The target is a tail-collar fiber protein, or possibly one domain of it, and the binder is an antibody Fv.

Target sequence: MAIEAVVVTAFREKIAAHLAGKGTLKPIRFMAFGVGGHDSDGNPIMPAEGQTALKDERLRKELSVITQEDTLSVTGTGVIEKAEMVDMALSEAGLLDADGELVAVKNFAPKIKEADERYECSMLVRF

Starting design: VH: QVQLVQSGAEVKKPGSSVKVSCKASGYKFTLYHIHWVRQAPGQGLEWMGVIFPYKGTTDYNQRFKGRVTITADESTSTAYMELSSLRSEDTAVYYCARIGYSEGDGGYWGQGTLVTVSS VL: DIVMTQTPLSLSVTPGQPASISCRSSRSLVASYGLTFLHWYLQKPGQSPQLLIYKASNRAIGVPDRFSGSGSGTDFTLKISRVEAEDVGVYYCSQDFEQTVTFGQGTKLEIK

Predicted complex (target, then binder):
Amino acid sequence: MAIEAVVVTAFREKIAAHLAGKGTLKPIRFMAFGVGGHDSDGNPIMPAEGQTALKDERLRKELSVITQEDTLSVTGTGVIEKAEMVDMALSEAGLLDADGELVAVKNFAPKIKEADERYECSMLVRF
Amino acid sequence: QVQLVQSGAEVKKPGSSVKVSCKASGYKFTLYHIHWVRQAPGQGLEWMGVIFPYKGTTDYNQRFKGRVTITADESTSTAYMELSSLRSEDTAVYYCARIGYSEGDGGYWGQGTLVTVSS
Amino acid sequence: DIVMTQTPLSLSVTPGQPASISCRSSRSLVASYGLTFLHWYLQKPGQSPQLLIYKASNRAIGVPDRFSGSGSGTDFTLKISRVEAEDVGVYYCSQDFEQTVTFGQGTKLEIK
């Protein structure tokens, strides 16, 4: 599936600090998947302001593909294999940098991962 | 608000069976696992098994294989745990729980059901 | 099956003093890229268990900062920097690496 993610405040702060000559930016390297992106009724929730991690991360995978379709975006692809996250209500995904810090997140209506399914998730971030 | 309400205490004879119910409310029943955990008097917590109510998929602690059956009824939002061939050492408090760690919310535990097995 | 071993099984502490509880698993609880499936619970007298620490080091909502968790691989530690009277109860480590859950034997904390 393809998702447009929202850059978290903590990463925007890293960008600003880097422009001020402080700190470095790392490339995206991982996709995190979790089950904490929905409320008790199954509706997606808004990511919290200042969020630095998924609410209930269950799987972290190295990105299989990293691309730029234009100069103001980046797309990372992560894969959930058949044996991973079986019988879990997937409702959140995040892009992480090489240090494992959250760059962008998207919460969505839960999709139950079944044992015979392999999910490819592509997350687009626009700047 | 999320609640798990269990059936009342039971007294059983050795060799019989017990079926404990766990009625869930305040959330979408099919989206979350329900676990069963027991605690014998003065002892620690022992996980018995889990059900995912969406399709009724279960997994069990092998120490109980063949004696425990966990089911769920979506129409009543109720999970059940049945333990057969009861022995005196099965005397315990039995809990159902929605175990999760969404930003540390800690999950939700039923009040517990005391099952006493005596002749 | 993953076996969880706690030490000590009983601990008696003077109020205001630190406490430390160890948990060892029979196999690694760390998944790819550092994701850890080790958790700590407190069961106060007469209550259901309540979460203290999740994913080795994260405090649950409402848990005071005197509680901290650390460790990786198979060796994990819960620390209480200053024990208070309300900390009395039995502490359990647990794992949920897959769909299964196991608990340590429990560590009973008492006040001297």
């Amino acid at each position: 599936m393809a998702i447009e993610a929202v850059v978290v405040t903590a990463f925007r702060e890293k960008i600003a600090a880097h422009l001020a000559g402080k700190g470095t930016l790392k490339p995206i390297r991982f996709m995190a998947f979790g089950v904490g992106g929905h409320d008790s009724d199954g509706n997606p929730i808004m990511p919290a302001e200042g969020q630095t991690a998924l609410k209930d991360e269950r799987l972290r995978k190295e990105l299989s593909v990293i691309t730029q379709e234009d100069t103001l975006s980046v797309t990372g692809t992560g894969v959930i294999e058949k044996a991973e996250m079986v019988d879990m209500a997937l409702s959140e995904a995040g892009l992480l940098d090489a240090d494992g810090e959250l760059v962008a997140v998207k919460n969505f209506a839960p999709k139950i991962k079944e044992a015979d399914e392999r999910y490819e998730c592509s997350m687009l971030v626009r700047f | 608000q999320v609640q798990l309400v269990q059936s009342g205490a039971e007294v059983k004879k050795p060799g019989s069976s017990v079926k404990v119910s766990c009625k869930a409310s305040g959330y979408k029943f099919t989206l979350y696992h329900i676990h069963w955990v027991r605690q014998a008097p003065g002892q620690g917590l022992e996980w018995m098994g889990v059900i995912f109510p969406y399709k009724g998929t279960t997994d069990y602690n092998q120490r109980f294989k063949g004696r425990v059956t966990i089911t769920a009824d979506e129409s009543t939002s109720t999970a059940y745990m049945e333990l057969s061939s009861l022995r005196s050492e099965d005397t315990a408090v039995y809990y159902c729980a929605r175990i999760g760690y969404s930003e540390g919310d800690g999950g939700y535990w039923g009040q517990g059901t005391l099952v006493t097995v005596s002749s | 099956d993953i076996v969880m071993t706690q030490t000590p099984l009983s601990l008696s502490v003077t109020p205001g003093q630190p406490a430390s509880i160890s948990c060892r698993s029979s196999r690694s609880l760390v998944a790819s890229y550092g994701l850890t499936f080790l958790h700590w619970y407190l069961q106060k007298p007469g209550q259901s268990p309540q979460l203290l620490i999740y994913k080795a080091s994260n405090r649950a909502i409402g848990v005071p900062d005197r509680f901290s968790g650390s460790g990786s691989g198979t060796d994990f530690t819960l620390k209480i920097s200053r024990v208070e009277a309300e900390d009395v109860g039995v502490y359990y480590c647990s794992q949920d690496f897959e769909q299964t859950v196991t608990f340590g034997q429990g560590t009973k904390l008492e006040i001297k």

The site combines target strand residues R58–R60, D87–A89 and I112 with loop residues H38–G42, K55–E57, P110 and E114. Numbering runs sequentially along each chain rather than by an antibody convention. All structures and binding outcomes are computer predictions, not measurements. Each step modifies, and is compared with, the best design so far, the incumbent.

## Step 1

Heavy-chain K55R is predicted to be neutral and is not retained. This CDR-H2 lysine forms a salt bridge with target E114, and arginine extends the pairing to target D87. Heavy-chain H33 and T57 lose contacts with D87, however, which may cancel any gain.

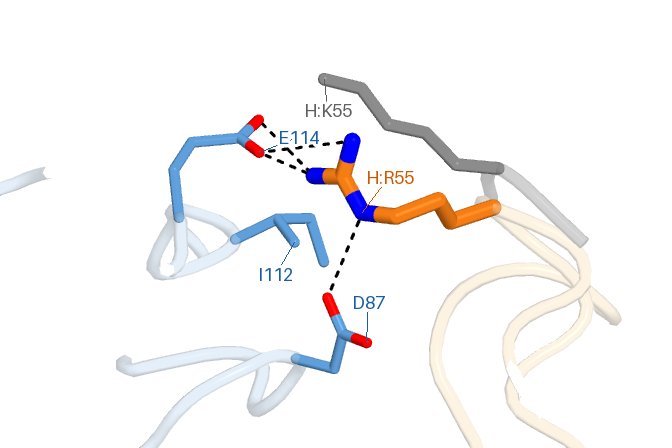
Heavy-chain K55R with target D87, I112 and E114, showing the old side chain in gray, the new in orange and the target in blue. Only one of the repeated predictions is pictured each time, with dashes for its possible hydrogen bonds; the text follows the consensus of the predictions, so the two can differ.

## Step 2

Light-chain Y33P+L35A leaves computed binding about level, so the incumbent stands. In CDR-L1, Y33 lies against target F30 and R60–E62 and hydrogen-bonds to E62, whereas proline keeps just R60. Alanine scarcely reaches target E57–L59, which leucine covered. New contacts, from heavy-chain Y54 to target E114 and light-chain S32 to target R60, may compensate.

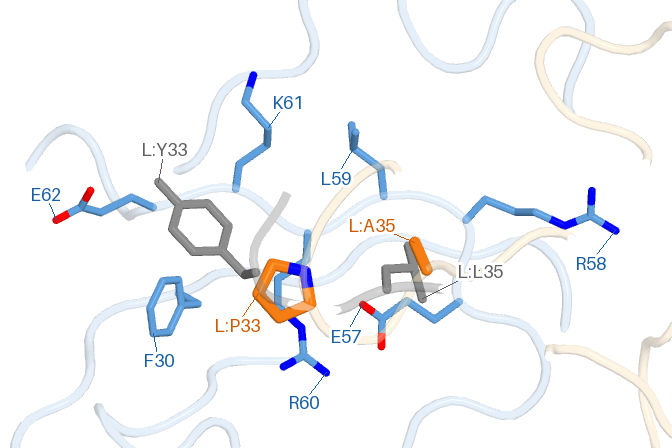
Light-chain Y33P+L35A with target F30 and E57–E62.

## Step 3

Light-chain L35F is expected to hurt binding and is discarded. Phenylalanine touches target E57 but gives up R58 and L59, and light-chain K55 loses its hydrogen bond to the E57 backbone. The rigid ring probably fits this stretch less well than leucine.

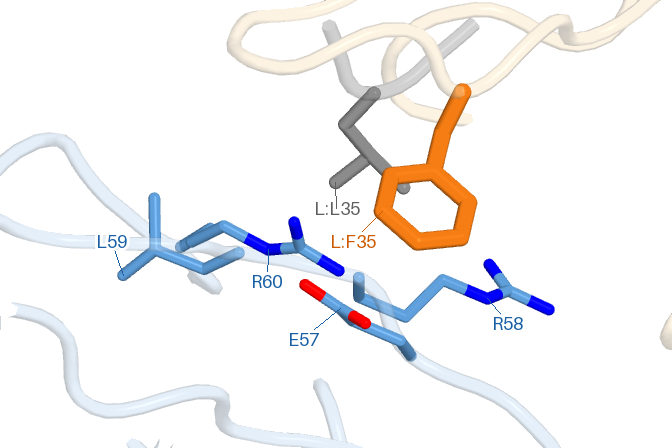
Light-chain L35F with target E57–R60.

## Step 4

With heavy-chain F52S+light-chain A31K, predicted affinity rises, and this design becomes the incumbent. Serine in CDR-H2 stays against target D87 but loses the ring's contact with I112. Light-chain position 31 makes no lasting target contact before or after, and the salt bridge from light-chain D96 to target R58 disappears. The contacts do not explain the gain, and neither substitution can be credited alone.

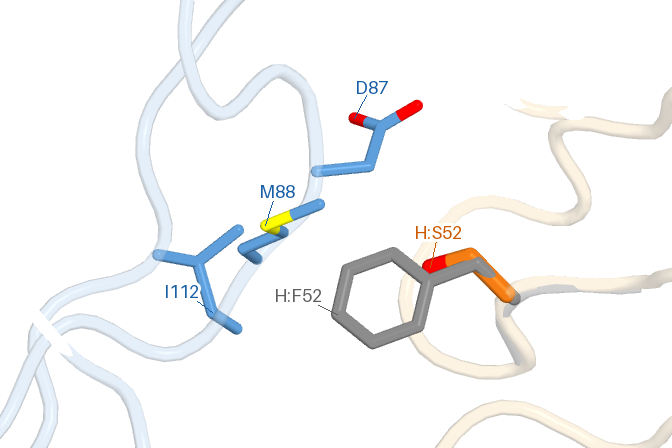
Heavy-chain F52S with target D87, M88 and I112.

## Step 5

Heavy-chain L31T+S52K is predicted to be strongly deleterious and is dropped. In CDR-H1, leucine rests on target A89 and P110, while the shorter, polar threonine retains only P110. Lysine, like serine, contacts target D87, but forms no salt bridge. Lost nonpolar contact or crowding near D87 could be responsible.

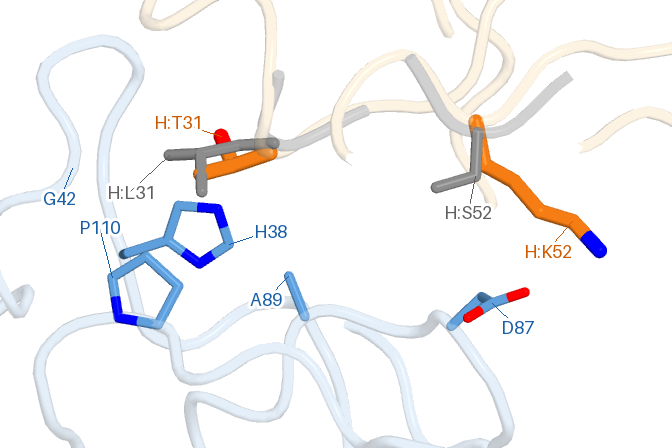
Heavy-chain L31T+S52K with target H38, G42, D87, A89 and P110.

## Step 6

Computed binding goes down sharply with heavy-chain L31G+Y32R, which is rejected. Glycine removes the side chain that met target A89 and P110, and arginine replaces the tyrosine that hydrogen-bonded to target H38. The complex cannot be modelled reliably, so the new contacts are unknown.

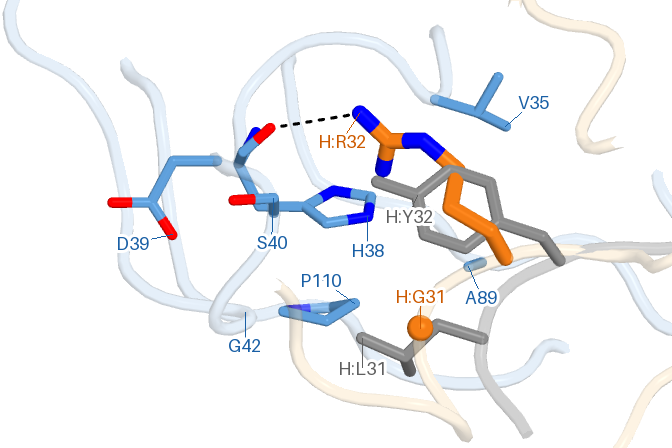
Heavy-chain L31G+Y32R with target H38–S40, G42, A89 and P110.

## Step 7

Heavy-chain S102M+light-chain Y33R is predicted to impair binding severely and is not kept. The CDR-H3 serine only grazed target K55 and D56, while the tyrosine lay against target F30, R60 and E62. No dependable binding geometry emerges. Arginine might be repelled by R60, but the bulkier methionine could also be at fault.

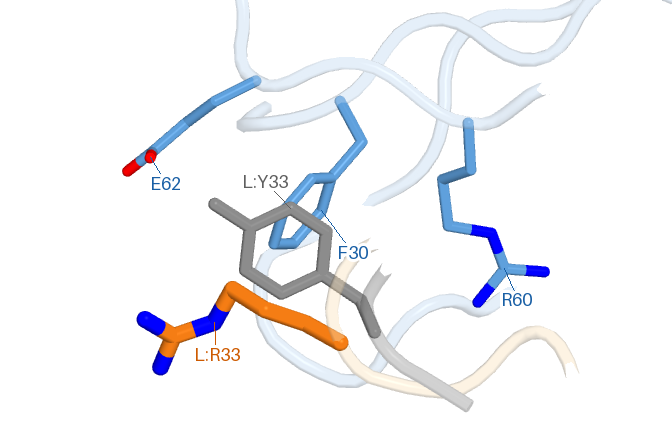
Light-chain Y33R with target F30, R60 and E62.

## Step 8

Heavy-chain E103Y+light-chain S32D is predicted to be neutral, leaving the incumbent in place. Tyrosine in CDR-H3 leans on target K55, which the glutamate hardly reaches in this background. Aspartate contacts target R60 as serine did, without forming a salt bridge despite their opposite charges.

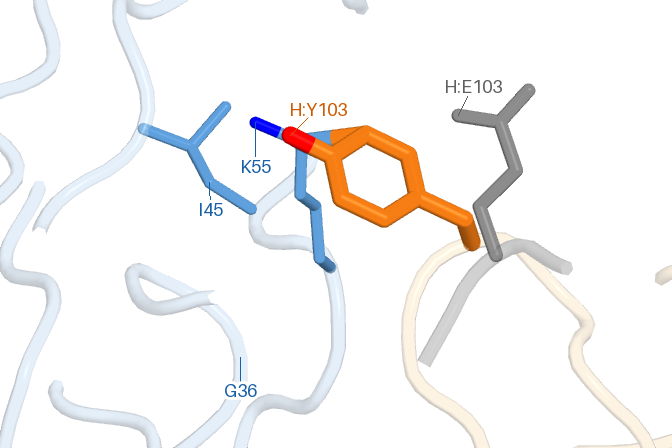
Heavy-chain E103Y with target G36, I45 and K55.

## Step 9

Predicted affinity falls steeply with heavy-chain Y54Q+light-chain K55Q, and the pair is discarded. The CDR-H2 tyrosine covered target I112. The CDR-L2 lysine formed a salt bridge with target D56 and a hydrogen bond to the E57 backbone. Glutamine offers neither a ring nor a charge, so either loss could matter, although the new complex is too uncertain to interpret.

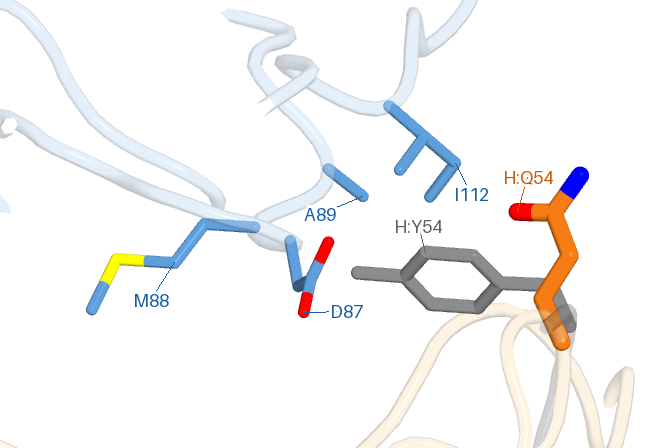
Heavy-chain Y54Q with target D87–A89 and I112.

## Step 10

Light-chain Y33P, now on its own, is predicted to be beneficial and is carried forward. Proline gives up the tyrosine's contacts with target F30, R60 and E62 but preserves the backbone hydrogen bond to R60. Contact with target R58 passes from light-chain L35 to F37. Proline may stiffen CDR-L1 in a suitable shape. The neutral result in step 2 could reflect L35A or the different background.

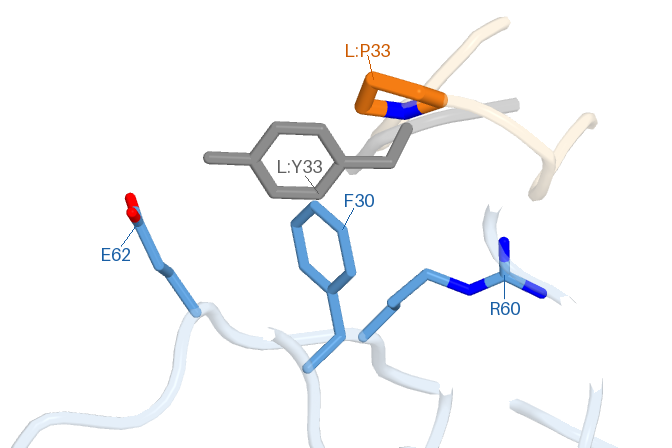
Light-chain Y33P with target F30, R60 and E62.

## Step 11

Heavy-chain T30L+I99F is expected to help, giving a new incumbent. Position 30 in CDR-H1 only skims target I112 with either side chain, and position 99 in CDR-H3 loses a marginal contact with target R58. Heavy-chain S102 settles against target K55, while heavy-chain Y101 releases target D56. Direct contacts offer little explanation, though the larger nonpolar residues may reshape the loops.

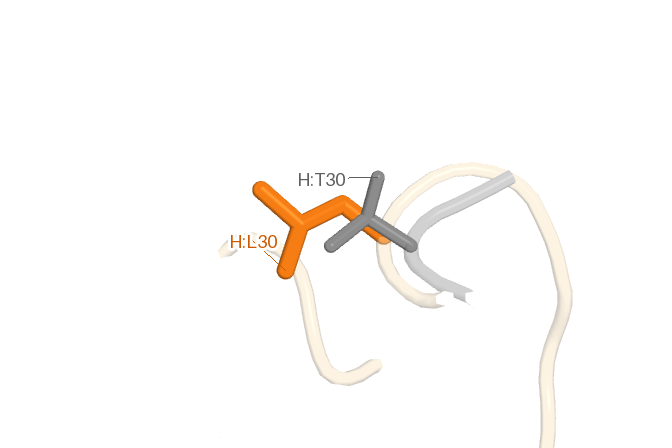
Heavy-chain T30L, with no target residue near enough to be drawn.

## Step 12

Heavy-chain K55Y+light-chain K55A is predicted to impair binding and is not adopted. Tyrosine replaces the salt bridge to target E114 with a hydrogen bond and touches I112, while heavy-chain Y54 loses its own bond to E114. Alanine abandons target D56 and E57. As in step 9, removing the light-chain lysine accompanies a decline, but its share is not isolated.

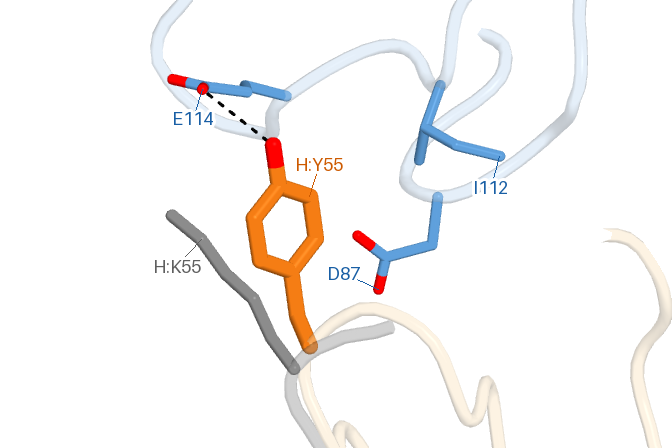
Heavy-chain K55Y with target D87, I112 and E114.

## Step 13

With heavy-chain Y27V+light-chain L35Y, computed binding goes down markedly, and the incumbent stays. Valine in CDR-H1 nearly loses the tyrosine's contact with target S40. The new light-chain tyrosine hydrogen-bonds to the target E57 backbone and reaches R60 but leaves L59, and light-chain K55 loses its salt bridge to target D56. As in step 3, a ring here may disturb its neighbors.

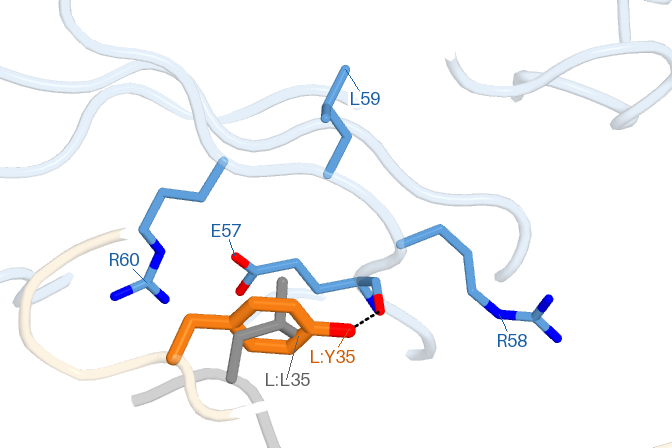
Light-chain L35Y with target E57–R60.

## Step 14

Heavy-chain L31Y+light-chain L35V is expected to hurt considerably and is rejected. Tyrosine adds target G42 and A89 to leucine's contact with P110, but heavy-chain Y32 loses its hydrogen bond to the target D39 backbone. Valine keeps target E57 and loses L59. Either side chain may be the wrong shape for its site.

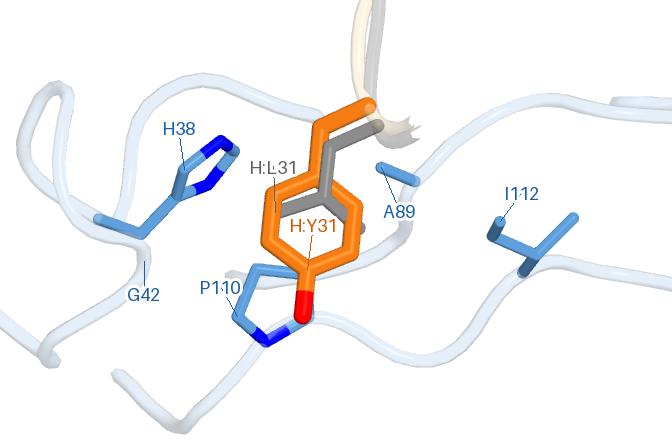
Heavy-chain L31Y with target H38, G42, A89, P110 and I112.

## Step 15

A large fall in predicted affinity follows heavy-chain L31V+light-chain S32R, so neither is kept. Valine retains target P110 and adds H38. Arginine still contacts target R60 and hydrogen-bonds to its backbone, but light-chain P33 loses its bond there, and light-chain L35 leaves target L59. The arginine may displace CDR-L1, although valine could also contribute.

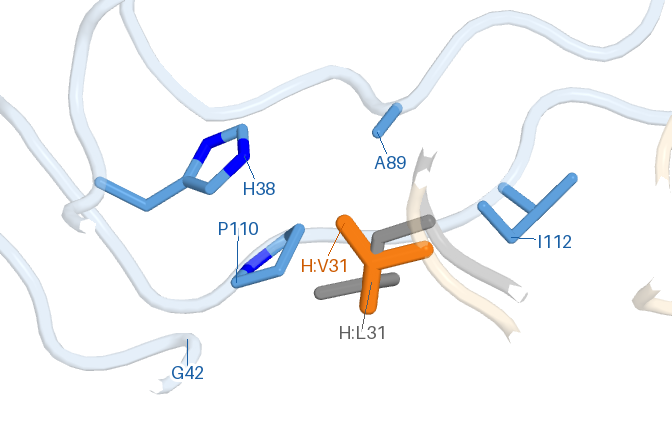
Heavy-chain L31V with target H38, G42, A89, P110 and I112.

## Step 16

Heavy-chain T57S is predicted to be neutral, and the incumbent is unchanged. Both residues hydrogen-bond from CDR-H2 to target D87, suggesting that threonine's methyl group adds little.

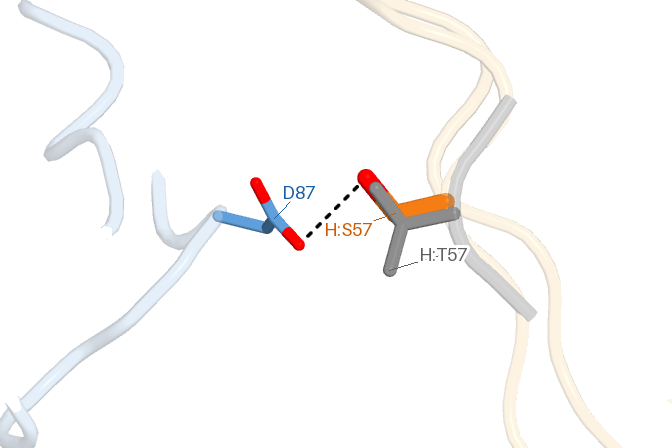
Heavy-chain T57S with target D87.

## Best design and target preferences

The best design comes from step 11 and carries heavy-chain T30L+F52S+I99F and light-chain A31K+Y33P. Its interface is modelled with confidence, and its predicted binding is far better than that of the starting design.

Final design: VH: QVQLVQSGAEVKKPGSSVKVSCKASGYKFLLYHIHWVRQAPGQGLEWMGVISPYKGTTDYNQRFKGRVTITADESTSTAYMELSSLRSEDTAVYYCARFGYSEGDGGYWGQGTLVTVSS VL: DIVMTQTPLSLSVTPGQPASISCRSSRSLVKSPGLTFLHWYLQKPGQSPQLLIYKASNRAIGVPDRFSGSGSGTDFTLKISRVEAEDVGVYYCSQDFEQTVTFGQGTKLEIK

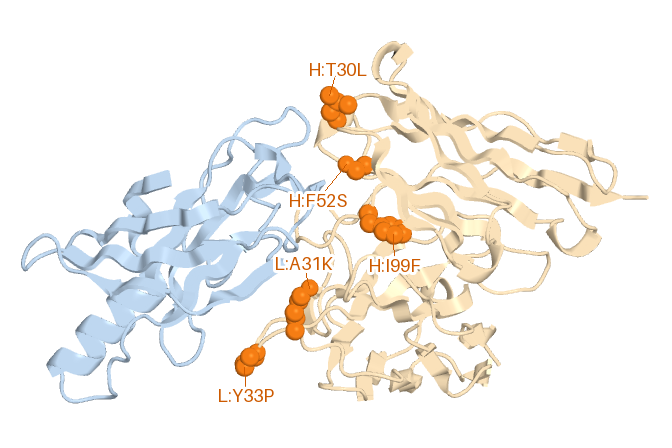
The final complex, with the target in pale blue, the binder in pale orange and side chains that differ from the start as orange spheres.

On the heavy chain, the predictions favor keeping Y27, K28 and Y32 along target H38–D41, and leucine at 31 against target P110. Every replacement of that leucine accompanies a large predicted loss, though always with another substitution. Target D87 is served by heavy-chain H33, a small S52 and a hydroxyl at 57. Target I112 and E114 are met by the ring of heavy-chain Y54 and a positive charge at 55, either lysine or arginine. The favored heavy-chain L30 and F99, like light-chain K31, make little direct contact and were tried only in pairs.

On the light chain, the predictions favor proline at 33 beside target R60, leucine at 35 against target E57 and L59, F37 on target R58, and lysine at 55 paired with target D56. They argue against aromatic residues at light-chain 35 and, on the weaker evidence of paired substitutions, against arginine near target R60 or removal of the light-chain lysine at 55. Overall, they favor preserving the charge pairs and backbone hydrogen bonds over adding bulk to gain contact.